# Designing a nanobody against tubulin-specific chaperone A

The target is tubulin-specific chaperone A from Metschnikowiaceae.

Target sequence: MRTAQLKLTPDMSPTPLEIKTKAVQRLLKEEQLYLKEISEQEEQLQQMRASDTDEYEIKKYEKVLDESKRMVPELKKKIQEHAKGLKSYIEDYKGDEDTSDSKALLQKCGI

Starting nanobody, numbered sequentially along the chain: EVQLVESGGGVVQPGGSLRLSCVASRISFGADAMAWYRQTPGNQRDWLATIFDPEDPKYADSVKGRFTVSRDNAKNTVYLQMNSLRPEDTALYYCRDELRDYWGQGTLVTVSS

Folding the sequences together gives this model.
Amino acid sequence: MRTAQLKLTPDMSPTPLEIKTKAVQRLLKEEQLYLKEISEQEEQLQQMRASDTDEYEIKKYEKVLDESKRMVPELKKKIQEHAKGLKSYIEDYKGDEDTSDSKALLQKCGI
Amino acid sequence: EVQLVESGGGVVQPGGSLRLSCVASRISFGADAMAWYRQTPGNQRDWLATIFDPEDPKYADSVKGRFTVSRDNAKNTVYLQMNSLRPEDTALYYCRDELRDYWGQGTLVTVSS
């Protein structure tokens, strides 16, 4: 909501808390997308095996699933690194911003 | 270490347009908030725009509607499209990785008739 035009509002860049929090949020969103894709690929592979699907096509699809699965450990590593950075920032935080959403996000990361 | 390189600056007439680019050397760029700042001699760097995700830009009021920030994570590149340029936009323009606090060396934009 815009404030009244009688007062000049200074330009305000995103805060360090917002920057660090959104980085963790984005990485968690990416992880959930990969996990959903893996689950869908596993279901599709199961259907292919239960039908008359050519063995060559099954092996190609298994490779696709393998590549998706390999992305998750690297992404979990990035999530932990960014979450630890956010946690360190919050531990010494002395500003006015509400940190409760950021703290909830850290609990979601097991931190 | 991330190294940021800005390009696309130059001399342009008032009302003209320029597109700045900022290329990063590291792939992890995609989770980081990226920003554009500018600086005139003897003054602090002024924040212009920050982009979190391709769909999540934020702008300073002074440039809203004239400048557009965007990113292409596949190319590790952030852009600043500058339209309706004014003499007051003459400055050294910097790219910044807001999460890691890295700055580029800047690219000069001069708006003059």

All structures and outcomes here are computed predictions, and real binding may differ.

## CDR2 and CDR3 around target P14 and I19

The first variant of the binder, G30D+T50I+K58Y+L99M, ranks far lower than the starting design, which remains the parent sequence. In the parent, binder T50 rests on target P14, binder K58 forms a salt bridge with target E18, and binder L99 lies against target I19, K20 and H82. Binder G30 only grazes target R26. The variant cannot be placed reliably on the target, so its contacts are unknown. Losing the salt bridge is a plausible cost, but any of the four mutations could be responsible.

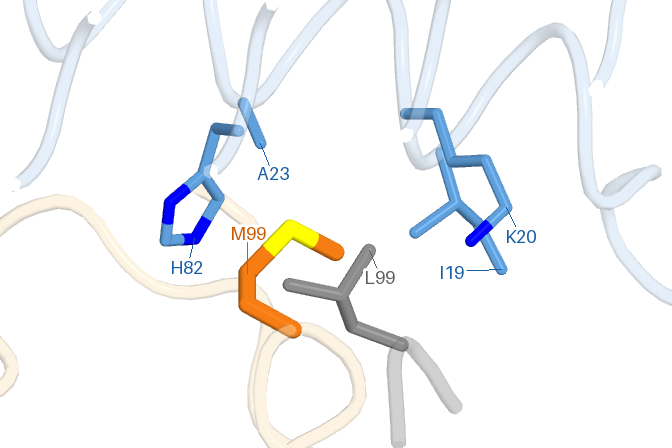
L99M beside target I19, K20, A23 and H82, with the old side chain in gray, the new one in orange and target residues in blue. Throughout, dashed lines are the polar contacts of just the one model drawn; the description keeps to bonds found in a majority of the models.

F52L+D53W is predicted to destabilize the complex greatly. The ring of binder F52 spans target P14, E18, I19 and K22, while binder D53 pairs its negative charge with target R26. Leucine offers less flat surface than phenylalanine, and tryptophan puts a bulky neutral ring in place of a small acid. Either could spoil the fit, though no dependable bound structure emerges to show how.

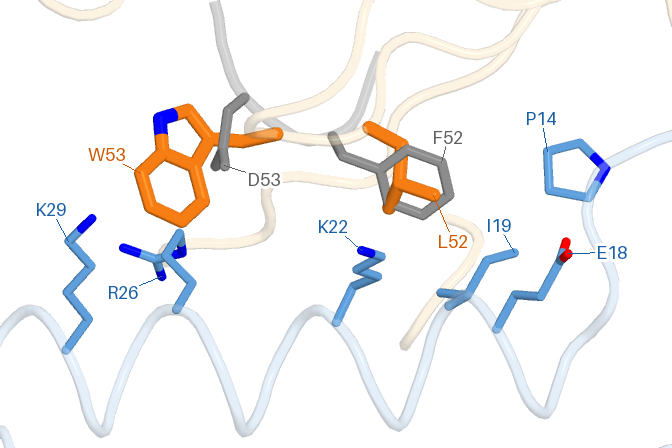
F52L+D53W with target P14, E18, I19, K22 and R26.

With T50I+E98M, computed binding goes down sharply, and the binder's position becomes uncertain. The original side chains, binder T50 and E98, meet target P14 and I19 respectively. Both partners are nonpolar, so more hydrophobic replacements might seem suitable. The result suggests that shape, or the role of these polar groups within the nanobody, matters more than hydrophobicity alone.

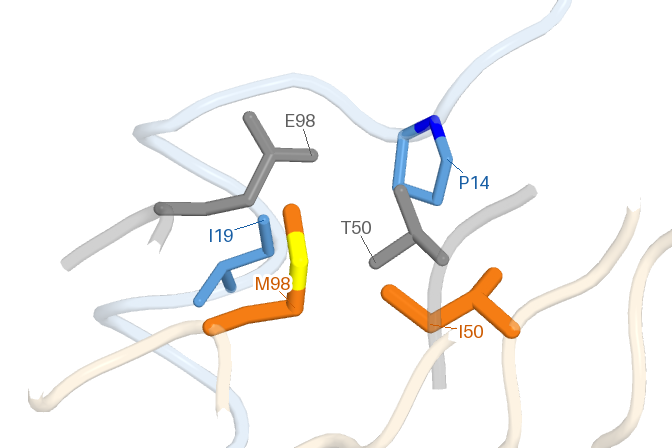
T50I+E98M beside target P14 and I19.

A33V+D53M+E98V+L99Y ranks far below the parent. Binder A33, E98 and L99 all converge on target I19, and this variant reshapes them together while also removing the acid that pairs with target R26. Extra bulk at binder positions 33 and 99 may crowd the site, but without a trustworthy model of the complex that remains an inference.

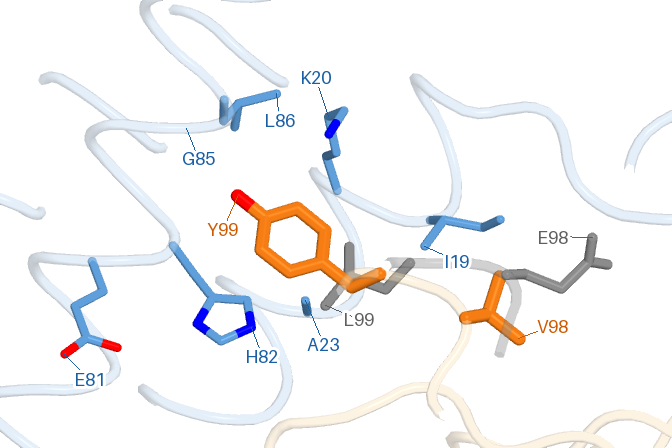
L99Y and E98V amid target residues including I19, K20, A23 and H82.

## CDR1 and CDR2 along target K22, R26 and L27

G30L+D32A+F52Y+R100K leaves computed binding about unchanged. Binder L30 reaches target L27 and E30, which glycine did not, and makes a backbone hydrogen bond to target R26. Binder Y52 keeps the phenylalanine's contacts, adding a hydrogen bond to target E18 and a backbone hydrogen bond to target R26. Binder positions 32 and 100 give up faint contacts with target H82, and the new alanine just brushes target R26. Added contacts evidently need not yield a net gain, and the parent sequence is kept.

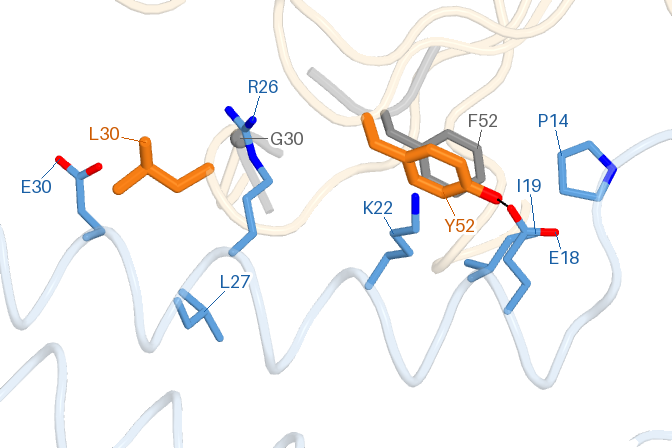
F52Y and G30L with target P14, E18, I19, K22, R26, L27 and E30.

Computed binding falls steeply for D53P+D56P. In the parent, binder D53 and D56 form salt bridges with target R26 and K22 respectively. Proline removes those charges and also restricts the backbone, so lost attraction and a distorted CDR2 are both possible reasons why the variant finds no clear placement.

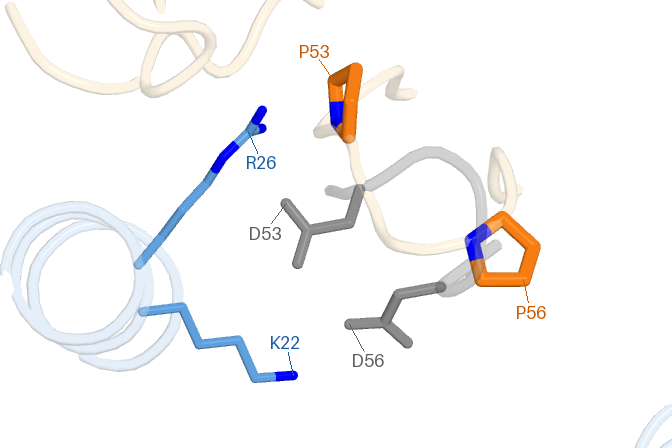
D53P+D56P beside target K22 and R26.

G30D+T50S+D56G+E98R is predicted to destabilize the complex severely. It removes the acid at binder position 56 that pairs with target K22, trims the side chain against target P14, and reverses a charge beside target I19. The acid added at binder position 30, near target R26 in the parent, is not enough to rescue the combination. The bound arrangement is too uncertain to separate these effects.

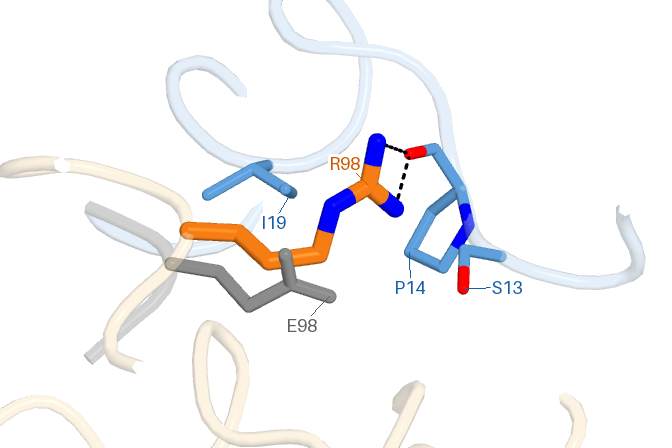
E98R near target S13, P14 and I19.

D56N+E98L ranks much lower, with no reliable docking geometry. Asparagine is nearly the size of aspartate but is neutral, so binder N56 cannot keep the salt bridge to target K22. Leucine likewise removes an acid at binder position 98, next to target I19. Negative charge may matter at either site, although the pair does not reveal which.

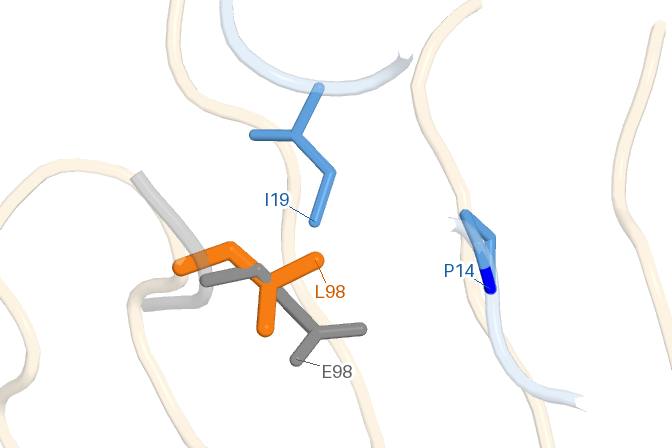
E98L near target P14 and I19, with the variant overlaid on the parent's pose.

For D53L+D56L, computed binding goes down by a wide margin. Leucine cannot form the parent's salt bridges to target R26 and K22, and no convincing complex is predicted. Since leucine constrains the backbone far less than proline, the similar outcomes of the two double mutations suggest that CDR2 needs some negative charge facing this basic patch.

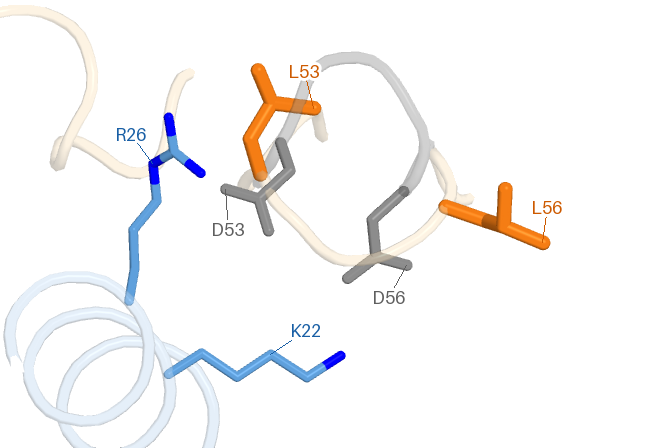
D53L+D56L superposed on the parent's pose, beside target K22 and R26.

F52P+D53S also ranks far lower. Proline cannot reproduce the broad contact of binder F52 with target P14, E18, I19 and K22, and serine lacks the charge that pairs with target R26. The variant's own contacts are unresolved. As with F52L+D53W, the ring and the acid disappear together, so neither loss can be blamed alone.

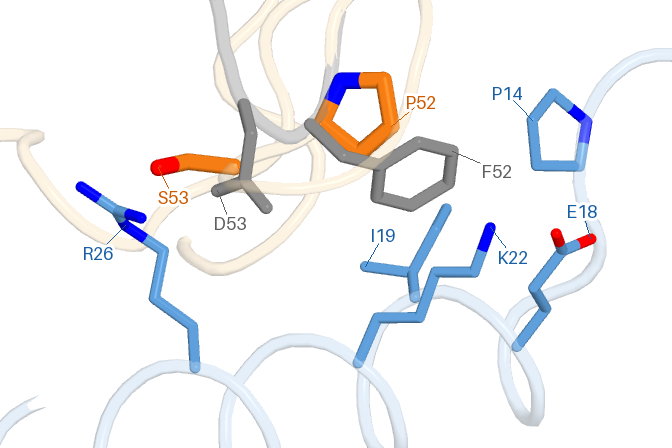
F52P+D53S laid onto the parent's pose, with target P14, E18, I19, K22 and R26.

S28Y+G30S+A31I+P57K is predicted to stabilize the complex and becomes the new parent sequence. Binder Y28 leans against target K78, where serine had no lasting contact, and binder S30 makes a backbone hydrogen bond to target R26. Binder I31 keeps alanine's contact with target L27 and extends to target H82. Binder position 57 stays off the target before and after. Larger CDR1 side chains covering more of the helical surface are a likely explanation, though the credit belongs to the whole set.

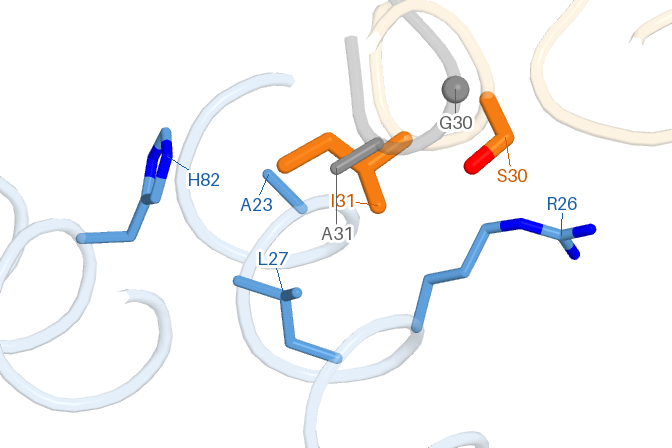
A31I and G30S with target A23, R26, L27 and H82.

## The target's P10–P14 loop and the adjoining helix

Made on this new parent, Y59N+L99P ranks lower. Binder L99 touches target I19, K20 and A23, whereas proline reaches only I19, and binder N59 loses tyrosine's slight contact with target D11. The nanobody shifts, parting its I31 from target H82 and its A33 from target I19. Binder S62 gains a backbone hydrogen bond to target D11, but binder R100 approaches the similarly charged target K78. Thinner nonpolar packing probably contributes to the decline.

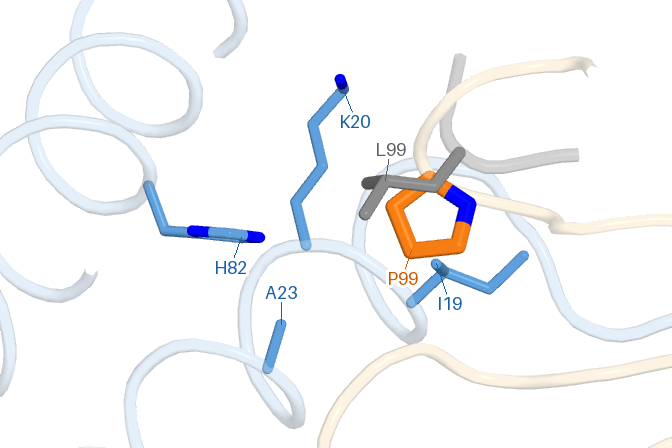
L99P beside target I19, K20, A23 and H82.

Computed binding goes down with I31L+K58Y. Binder Y58 lies against target P10 and P14 and hydrogen bonds to target E18 and K22, at the price of lysine's salt bridge to E18. Binder L31 makes a backbone hydrogen bond to target R26 but lacks isoleucine's packing with target L27 and H82. Elsewhere, binder Y28 leaves target K78 and binder F52 leaves target E18. The new interactions apparently do not repay those lost.

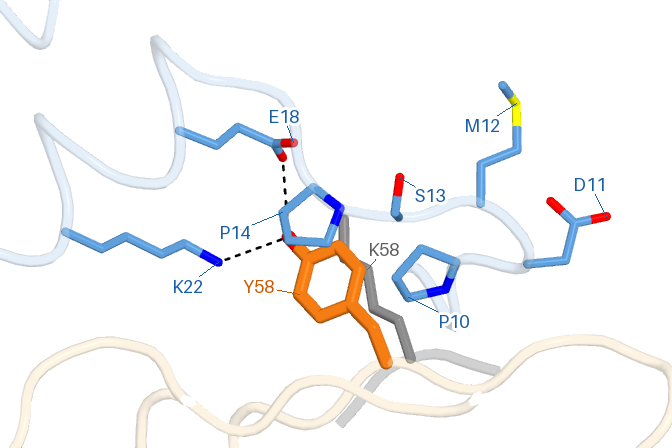
K58Y with target P10 through P14, E18 and K22.

A33P+T50G+F52L+L99W is predicted to destabilize the complex strongly. Each mutated binder residue touches target P14, I19 or both in the parent. Glycine and leucine take packing surface away, proline constrains the backbone, and tryptophan demands much more room. A closely fitted patch may not tolerate so much reshaping, but no credible bound structure is available to confirm this.

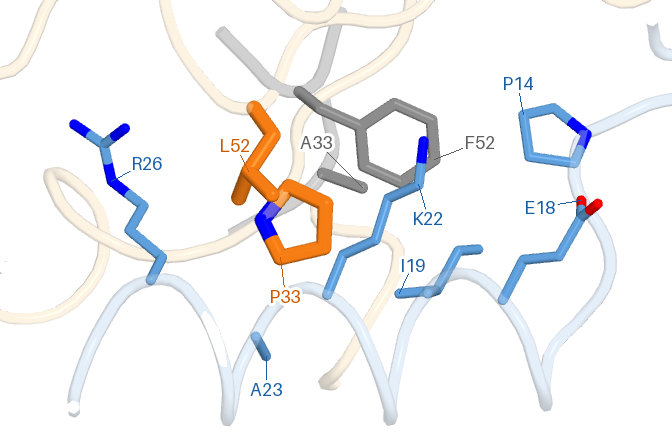
F52L and A33P with target P14, E18, I19, K22, A23 and R26.

## The CDR2 turn opposite target K22 and R26

D53G+P54D ranks higher and is carried forward as the parent sequence. Binder G53 gives up the salt bridge to target R26 and now only skims that residue. Binder D54, replacing a proline with no persistent contact, forms a salt bridge with target K22. In CDR1, binder Y28 gains contact with target E30, and binder I31 with target A23. The acid at position 53 is therefore dispensable in this setting. Plausibly, the neighboring acid compensates while glycine lets the loop settle.

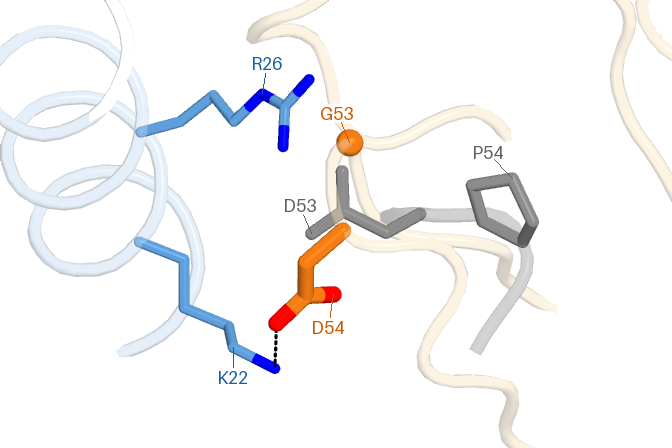
D53G+P54D beside target K22 and R26.

With G53Y+D54T, computed binding drops a long way. Binder Y53 presses against target R26, but binder T54 loses the salt bridge to target K22. The nanobody moves, bringing its F29 against target M71 and L75 while its Y28 loses target L27 and E30, including a hydrogen bond to the latter. This fits a preference for a compact, acidic turn.

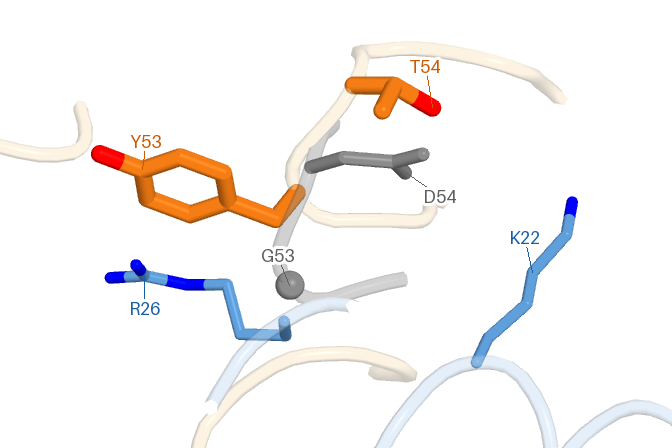
G53Y+D54T with target K22 and R26.

G53E+E98V ranks far below its parent. Binder E53 finds a salt bridge with target K29, and binder V98 still touches target I19, but the binder sits differently. Its Y28 abandons target L27, K78 and the hydrogen bond to E30 for target L33 and Y34. The binder's own R26 also comes close to target R26, a repulsive pairing. The new salt bridge seems a poor exchange for displacing CDR1.

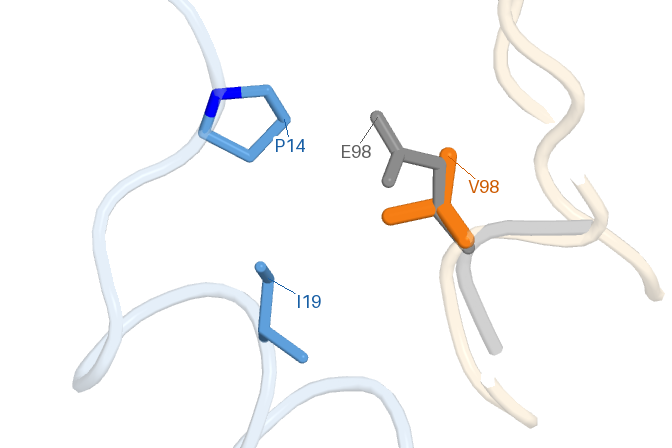
E98V near target P14 and I19, with the parent binder overlaid on the new pose.

## CDR1 and CDR3 near target K78 and H82

Computed binding goes up with D32Q+R100E, which becomes the parent sequence. Neither the old nor the new residue at binder position 32 contacts the target consistently. Binder E100 only brushes target H82, where arginine had no stable contact. Direct contacts do not explain this gain. Removing a positive charge in the vicinity of target K78 might help, but that is conjecture.

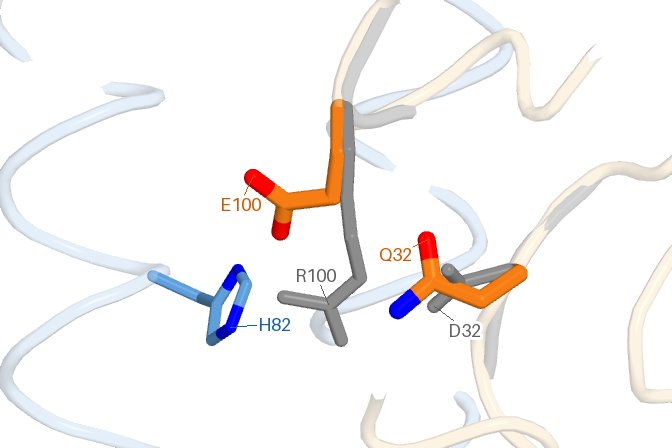
D32Q+R100E near target H82.

Y28D+E98L is predicted to destabilize the complex. Binder D28 forms a salt bridge with target K78 but surrenders tyrosine's packing across target L27, E30 and K78, along with its hydrogen bond to E30. Binder L98 keeps contact with target I19 and adds target P14, while binder F52 loses its hold on target I19. The broad aromatic contact may be worth more than the charge pair, although E98L could share the blame.

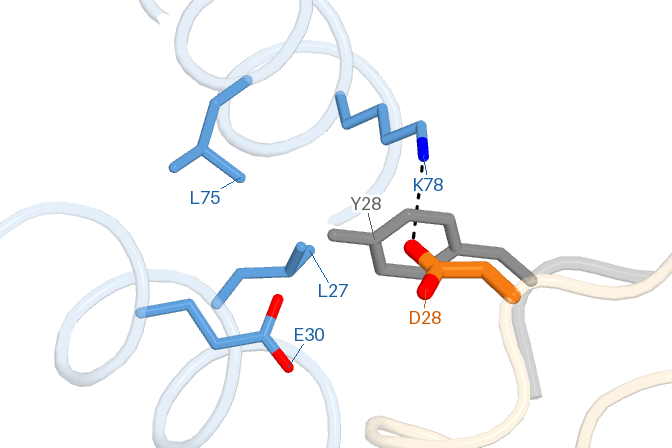
Y28D with target L27, E30, L75 and K78.

## The whole interface

The best design carries S28Y+G30S+A31I+D32Q+D53G+P54D+P57K+R100E. It ranks far higher than the starting nanobody, and its interface is predicted with confidence.

Final sequence: EVQLVESGGGVVQPGGSLRLSCVASRIYFSIQAMAWYRQTPGNQRDWLATIFGDEDKKYADSVKGRFTVSRDNAKNTVYLQMNSLRPEDTALYYCRDELEDYWGQGTLVTVSS

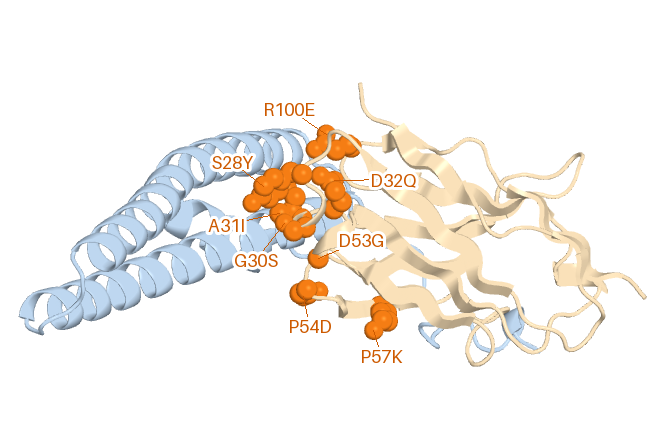
The final complex, with the target in pale blue, the binder in pale orange and side chains that differ from the start as orange spheres.

The predictions favor a closely fitted core around target P14 and I19. On the binder, this means an aromatic ring at 52, the small A33 and T50, glutamate at 98 and leucine at 99. Every variant that alters 33, 50, 98 or 99 ranks lower, though always in company with other mutations. Binder W47 covers target D11 through P14 and binder K64 pairs with target D11, but neither is tested by mutation.

Around that core, the predictions favor complementary charge and broad CDR1 packing. Binder D54 and D56 face target K22, binder K58 faces target E18, and glycine suits binder position 53 once 54 is acidic. Binder Y28 spreads over target L27, E30 and K78, binder S30 hydrogen bonds to target E30, and the branched, nonpolar binder I31 fits among target A23, R26, L27 and H82. Binder Q32 and E100 are favored as a pair, for reasons that remain unclear.

The predictions disfavor combinations that leave CDR2 with fewer acids, remove the ring at binder position 28 or 52, place bulk at 53, or put proline at a contact site. They give no support to making the core more hydrophobic for its own sake, or to gaining a salt bridge at the expense of existing CDR1 packing.